Side-chain swaps in a nanobody against an ArsR/SmtB family regulator

The target is a Saprospirales transcription factor of the ArsR/SmtB metalloregulator family, possibly just one domain of the full protein. The binder is a 121-residue nanobody.

Target sequence: MAYTTDSLQFLERATETLRAAAHPIRLSIIGLLAEEGPRTVKHIHESLDIQQPVASHHLRIMKDKGIVDVERDGQNSRYGLRDKRFAGLLEIMRELI

Starting nanobody: QVQLQESGGGLVQPGGSLRLSCAASGRDFSRDSMSWFRQAPGKEREFVAVASPGGRSPFYADSVQGRFTVSRDDAKNTVYLQMNSLKPEDTAVYYCAIFEDDSDYDDIGYWGQGTQVTVSS

Backbone model:
């Protein structure tokens, strides 16, 4: 077997992160943030033509698993990809499917 | 202190109807969006409907469009979900949620404890 205990622990954490990205709205948000950089919830829900509670819900799932981070500026919060390489999920999927 | 209390859940046969209520307290919510989410066993919590403030048109998830109606009574700080033509796939815990309409914060929001809806023969 090629895996060690550390490899299994990594695979468990990677699965949690992948599950947090695995939704059409969340992938759309990742694509939007990869292209435009950090944006407010207002900008995100208007750009994707979804309701604010929907955008907020999906952003929370991704934030909890480290896909996006938030920077607060007074009453405004801007969400951005924690690492720009998260956009690579979409790039890889475009090549494979 | 803000509290959201859902009620009206229960067991119903396919094709039946239920009306859910969510009473909010602790402050005036007449300028906030009041919404419903649901979570079926083994699935992520998903959006159902939103009643926007100021008489703006409500919005529905595709899966419930035409069967569910959301409404609000701002004098009572209450949002309702009328569920008609219920299907087994509507079986879930239904949650009331309020997000402040004038805020971009995703951390500013309130959730109820949920009410179980079971659609089965």
């Amino acid at each position: 077997m090629a895996y060690t205990t550390d490899s299994l622990q990594f695979l468990e954490r990677a699965t949690e992160t992948l599950r947090a990205a695995a939704h059409p709205i969340r992938l759309s948000i990742i694509g939007l943030l990869a292209e435009e950089g950090p944006r407010t919830v207002k900008h995100i829900h208007e750009s994707l033509d979804i309701q604010q509670p929907v955008a907020s819900h999906h952003l929370r799932i991704m934030k909890d698993k480290g896909i996006v981070d938030v920077e607060r500026d007074g009453q405004n919060s801007r969400y951005g990809l924690r690492d720009k390489r998260f956009a690579g999920l979409l790039e890889i999927m475009r090549e494979l499917i | 202190q803000v509290q959201l209390q859902e009620s009206g859940g229960g067991l119903v046969q396919p094709g039946g109807s239920l009306r859910l209520s969510c009473a909010a307290s602790g402050r005036d919510f007449s300028r906030d969006s009041m919404s419903w989410f649901r979570q079926a066993p083994g699935k992520e919590r998903e959006f159902v409907a939103v009643a926007s403030p100021g008489g703006r048109s409500p919005f529905y998830a595709d899966s419930v469009q035409g069967r569910f109606t959301v409404s609000r009574d701002d004098a009572k700080n209450t949002v309702y979900l009328q569920m008609n033509s219920l299907k087994p796939e509507d079986t879930a815990v239904y949650y009331c949620a309020i997000f402040e309409d004038d805020s971009d914060y995703d951390d500013i929001g309130y959730w109820g404890q949920g009410t179980q809806v079971t659609v089965s023969s």

The site is largely helical, taking in target R26, V41, K42, H45 and much of the stretch from Q52 to I61. Target strands add N76, S77 and Y79, and its loops add H23, Q51 and Q75. All structures and binding effects described here are computed predictions, not measurements.

Numbering runs sequentially along each chain and follows no antibody scheme. Every swap is in the binder and is made on the parent, meaning the best design so far. The first parent is the starting nanobody, which cannot be placed reliably on the target.

1. F99->W enlarges an aromatic residue in CDR3, whose partners are unknown because the parent has no settled position. Under this swap, predicted affinity for the target goes down. The mutant has no reliable placement either, so contacts cannot explain the loss, and F99 stays.

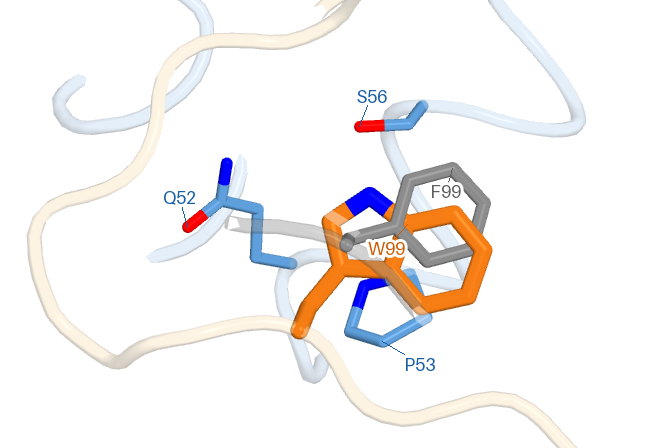
F99->W near target Q52, P53 and S56, with the old side chain gray, the new one orange and target residues blue. Throughout, dashed lines are the polar contacts of just the one model drawn; the text goes by what most predictions agree on, which may be fewer bonds.

2. V50->Y and F59->K together put a large ring and a positive charge into CDR2, replacing hydrophobic residues with no assigned contacts. If both are made, the nanobody is expected to bind worse. Its docking remains uncertain, and this mutant cannot separate the two effects. Neither swap is kept.

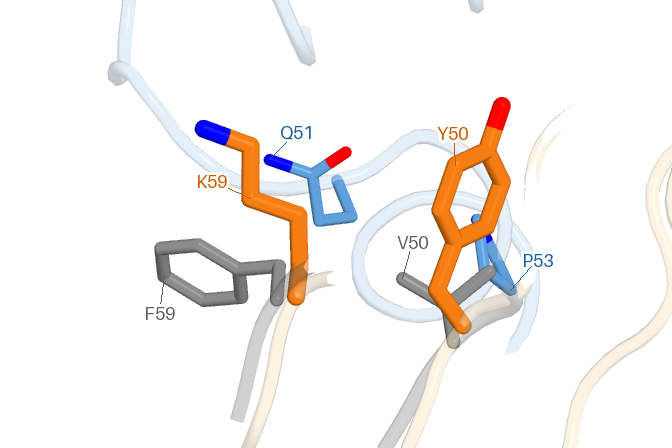
V50->Y and F59->K, shown with target Q51 and P53.

3. S35->F exchanges a small CDR1 hydroxyl, with no known partner, for a phenyl ring. The prediction flags a loss of affinity. Space may be limited here, though there is no trustworthy complex to check that against. The serine stays.

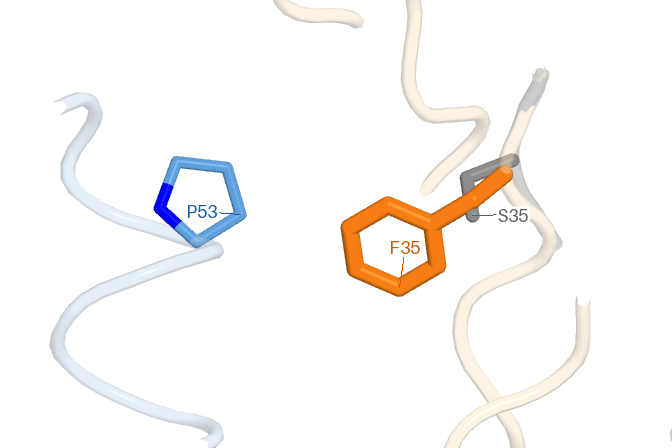
S35->F beside target P53, with the old binder laid onto the new pose.

4. S35->R gives the same position a long, flexible, positively charged side chain. Engineered into the parent, it loosens predicted binding and is dropped. The placement is still unresolved, but two chemically different large residues faring worse than serine suggests that size is the trouble.

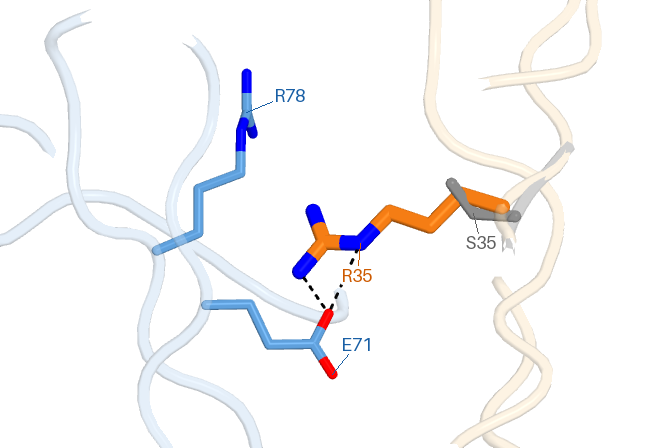
S35->R with target E71 and R78, the old binder overlaid on the new pose.

5. S35->R is now paired with S103->R in CDR3, replacing two serines whose contacts are undefined. The modelled interface is worse than the parent's, and both swaps are discarded. No convincing binding mode emerges, so we learn only that the second arginine does not rescue the first.

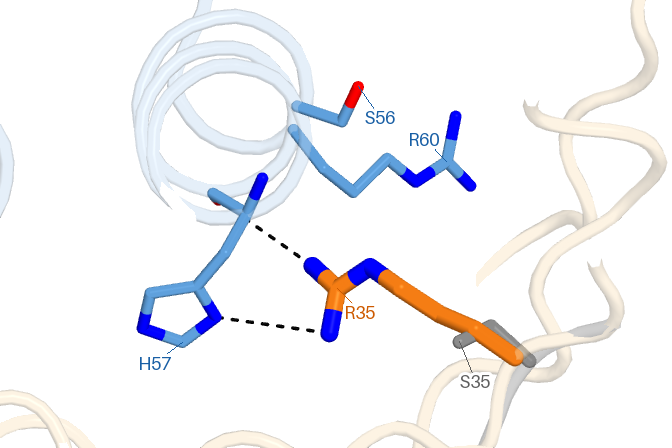
S35->R with target S56, H57 and R60, the old binder superposed on the new pose.

6. D104->V replaces a CDR3 carboxylate, also without an assigned partner, with a branched hydrophobic group. Under this swap, computed affinity falls. The complex is too uncertain to show why, and D104 is retained.

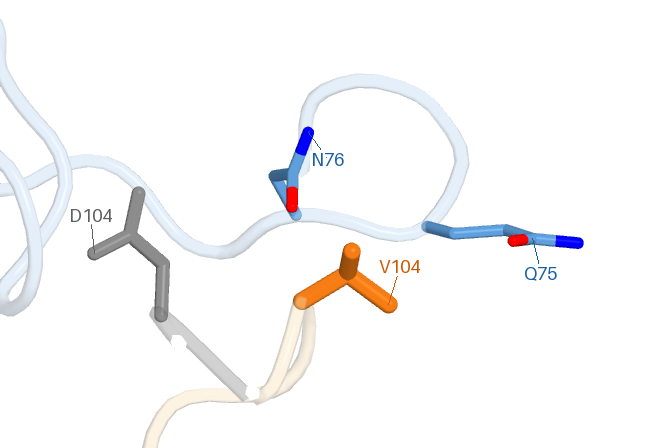
D104->V near target Q75 and N76, with the old binder laid onto the new pose.

7. V50->Y is made alone, leaving binder F59 intact in the still unplaced CDR2. With just this change, the nanobody is predicted to bind worse, so valine stays. There are no dependable contacts to read, but tyrosine is unfavorable even without the lysine of mutant 2, perhaps because of its bulk.

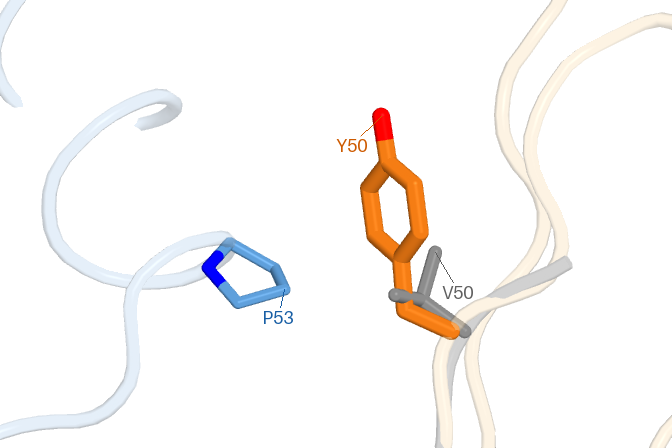
V50->Y beside target P53, the old binder overlaid on the new pose.

8. V50->Y and F99->S add a ring to CDR2 and remove one from CDR3, at positions with no established partners. The calculation flags an affinity loss, and the parent stands. The docking is again ambiguous. All the mutants so far with tyrosine at binder position 50 have fared worse, whatever accompanies it.

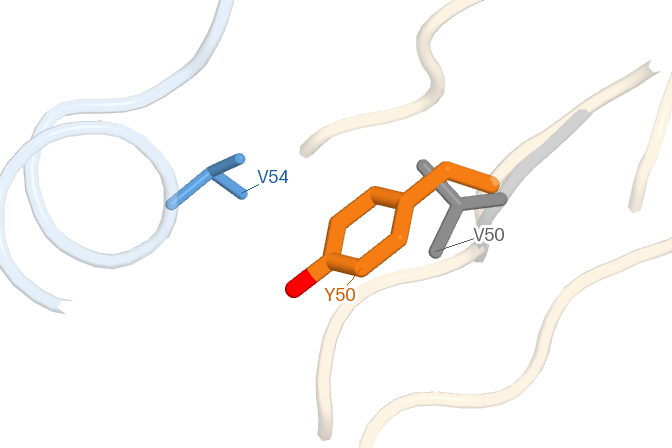
V50->Y with target V54, the old binder superposed on the new pose.

9. S52->H puts an imidazole in place of a CDR2 serine with no defined contact. Engineered into the parent, it greatly tightens predicted binding. The nanobody now takes up a definite position, with its H52 hydrogen-bonded to target Q51. Histidine reaches farther than serine and can donate or accept a hydrogen bond, which suits a glutamine amide and plausibly helps anchor the complex. This mutant becomes the parent.

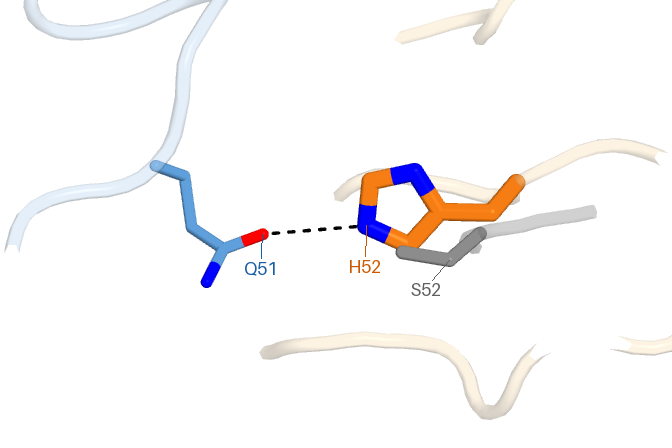
S52->H, shown with target Q51.

10. S33->H in CDR1 comes with Y105->N in CDR3. The serine has no persistent contact, and the tyrosine only grazes target S77. The modelled interface is better than the parent's, and both swaps are carried forward. Binder H33 hydrogen-bonds to target Q52, while N105 brushes target R72, Q75 and S77. The binder's E100 backbone also gains a hydrogen bond to target Q52, and its D104 settles against target N76. Another histidine-glutamine pair is an attractive explanation, but the gain cannot be assigned to either swap alone.

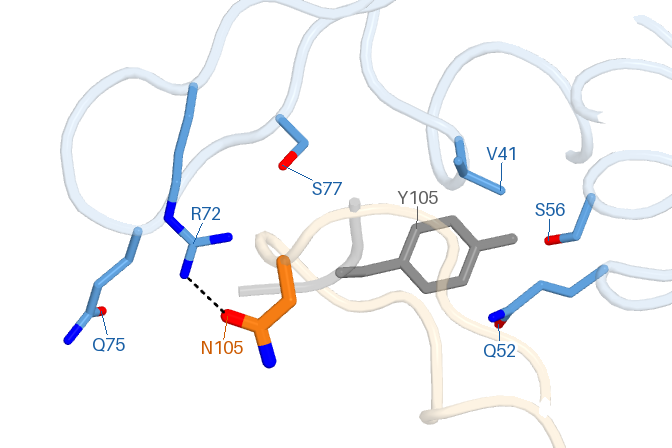
Y105->N among target V41, Q52, S56, R72, Q75 and S77.

11. D106->L replaces a CDR3 aspartate that only skims target S77 and Y79. Under this swap, predicted affinity holds about steady. Leucine lies against target S56, L59, R60 and Y79. Binder D104 leaves target N76 for S77 and gains hydrogen bonds with the target's V41 backbone and Y79. The loop seems to trade one arrangement for another of similar worth, so extra contacts need not mean a better design. The swap is not kept.

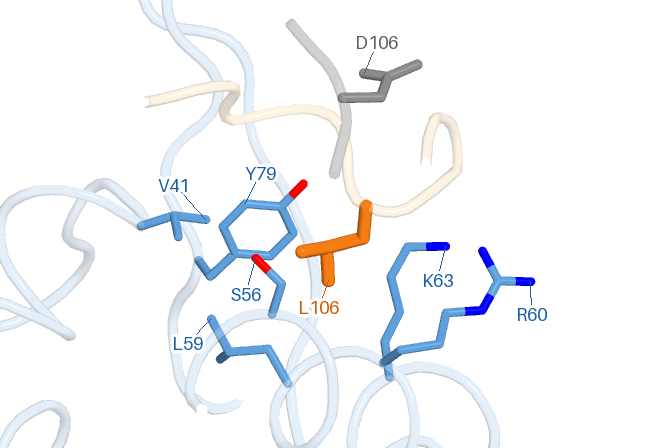
D106->L with target V41, S56, L59, R60, K63 and Y79, the old binder laid onto the new pose.

12. H33->Y changes the CDR1 histidine that hydrogen-bonds to target Q52. If it is made, the nanobody is expected to bind worse. Tyrosine rests against target Q52 and P53 but makes no hydrogen bond there, suggesting that ring packing does not replace a well-placed polar contact. H33 stays.

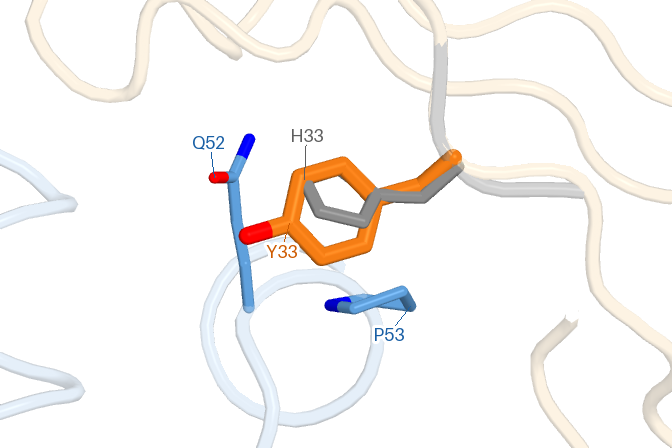
H33->Y beside target Q52 and P53.

13. S35->A removes the hydroxyl from a serine that, in this parent, sits against target P53. The prediction flags essentially no change in affinity. Alanine keeps the proline contact, so the hydroxyl looks dispensable. Smallness probably matters more, in keeping with the phenylalanine and arginine results, although those came from an earlier parent. Serine is retained.

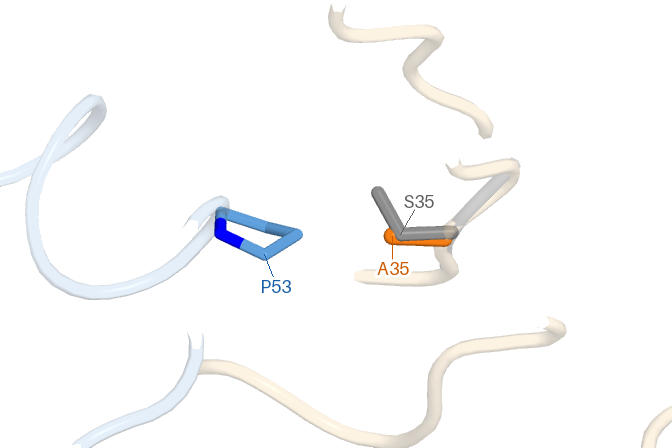
S35->A beside target P53.

14. N105->E puts a negative charge where asparagine lightly touches target R72, Q75 and S77. Engineered into the parent, it leaves predicted binding about the same. Glutamate makes only glancing contact with target R72, S77 and Y79, and forms no salt bridge to the arginine. The side chain may be too loosely engaged for charge to matter, and N105 stays.

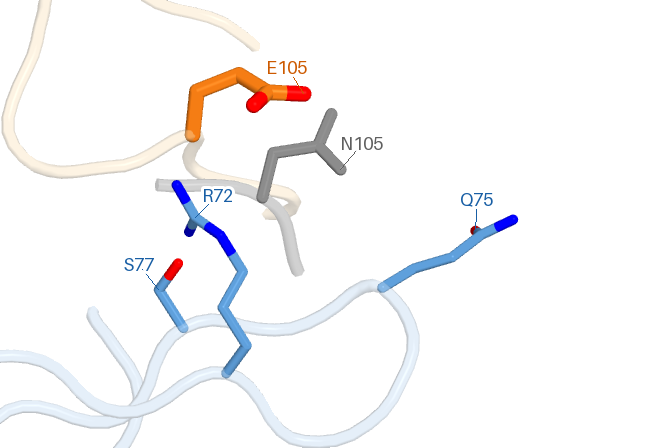
N105->E near target R72, Q75 and S77.

15. D106->N turns the aspartate at the fringe of target S77 and Y79 into a neutral amide of similar shape. The computed interface is better than the parent's, making this mutant the new parent. N106 itself only grazes target V41, Q75 and S77. Around it, binder D102 now packs against target V41 and Q52, and binder D107 against target V41, while binder D104 loses its packing on target N76. Removing a charge from this acidic loop may let the neighbors seat better. Leucine also removed it without benefit, so size or polarity presumably counts too.

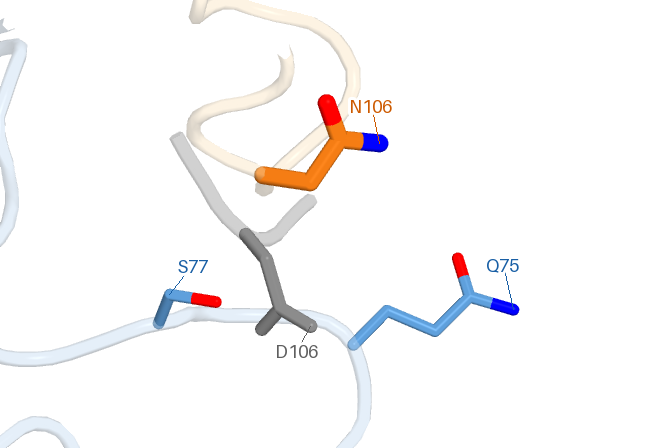
D106->N near target Q75 and S77, the old binder overlaid on the new pose.

16. F59->I in CDR2 is combined with D107->N in CDR3. The phenylalanine lies against target Q51, while the aspartate contacts target V41, S56 and Y79 and hydrogen-bonds to the latter two. Under this pair, predicted affinity drops sharply, and neither swap is kept. Both new residues preserve those interactions, so the contacts do not explain the loss. Isoleucine may cover the glutamine less well than a flat ring, or an amide may hold the two hydroxyls less firmly than a carboxylate, but the effects are not separated.

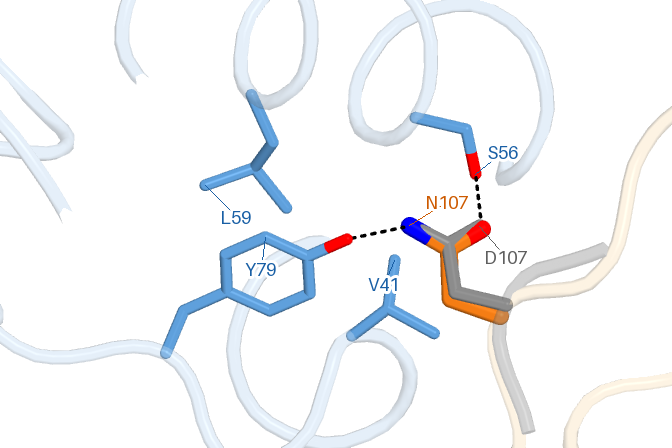
D107->N with target V41, S56, L59 and Y79.

17. H33->A trims the histidine that bonds to target Q52 down to a methyl group. If it is made, the nanobody is predicted to bind far worse. Alanine finds no lasting contact. Binder D102 and D107 also lose their packing on target V41, and D107 its hydrogen bond to target S56, although binder N106 gains packing on that valine. Taken with the tyrosine result, this suggests that H33 supplies an important hydrogen bond and may help keep CDR3 seated. It stays.

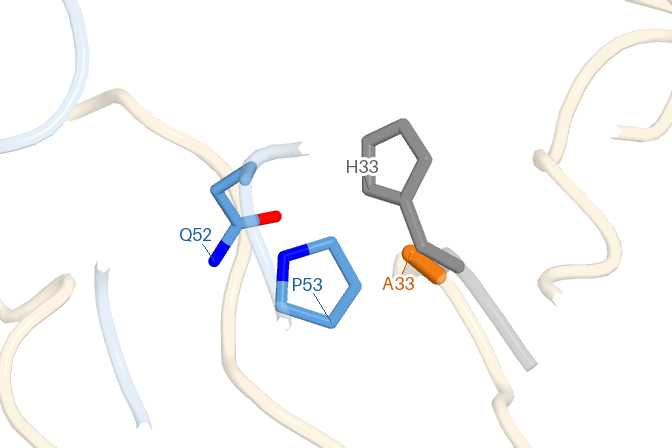
H33->A beside target Q52 and P53.

18. D107->W puts an indole in place of the aspartate that touches target V41 and hydrogen-bonds to target S56 and Y79. The prediction flags a loss of affinity, and the parent is kept. Tryptophan leans on target R72 and Y79 but makes neither hydrogen bond. The binder also loses its R45 backbone bond to target H57 and its D102 packing on target V41. A compact acceptor probably suits these two hydroxyls better than a large ring does.

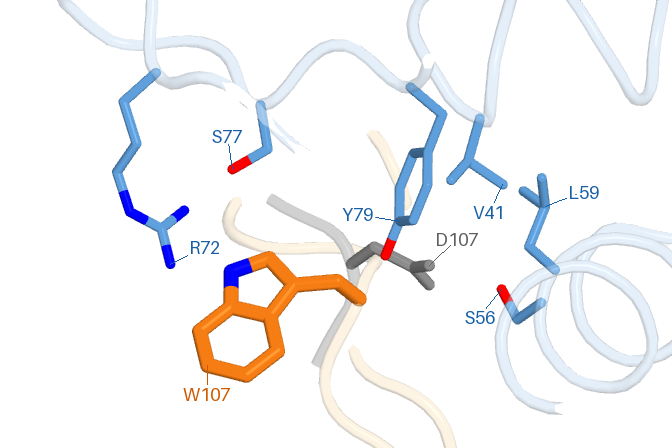
D107->W among target V41, S56, L59, R72, S77 and Y79.

The best design overall is mutant 15, which carries S33->H, S52->H, Y105->N and D106->N. Its interface is modelled with confidence, and it is predicted to bind far better than the starting nanobody.

Final nanobody: QVQLQESGGGLVQPGGSLRLSCAASGRDFSRDHMSWFRQAPGKEREFVAVAHPGGRSPFYADSVQGRFTVSRDDAKNTVYLQMNSLKPEDTAVYYCAIFEDDSDNNDIGYWGQGTQVTVSS

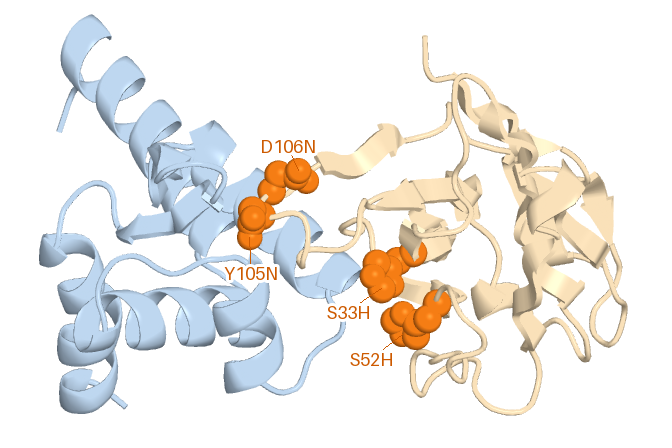
The final complex, with the target pale blue, the binder pale orange and side chains that differ from the start as orange spheres.

Against this target, the predictions favor well-placed hydrogen bonds over added bulk. Histidines at binder positions 52 and 33 engage target Q51 and Q52 respectively, and single swaps support both. In CDR3, aspartate at 107 suits the hydroxyls of target S56 and Y79, and a small neutral amide is preferred at 106. Binder D102 hydrogen-bonds to target H45. Position 105 pairs backbone to backbone with target S77 in the final model, and tolerates asparagine or glutamate in the preceding parent.

Around these polar contacts, binder S35, F37, V50 and F99 gather on target P53, while binder F59 covers target Q51. The framework contributes too, though no swap tests it: binder E44 forms a salt bridge with target R26, binder F37 and R45 meet target H57, and binder F47 rests on target V54.

The predictions favor keeping binder position 35 small and avoiding tyrosine or alanine at 33, tryptophan at 107, and the combination of F59->I with D107->N. They also disfavor tyrosine at 50, tryptophan at 99 and valine at 104, though that evidence comes only from designs with no settled position on the target.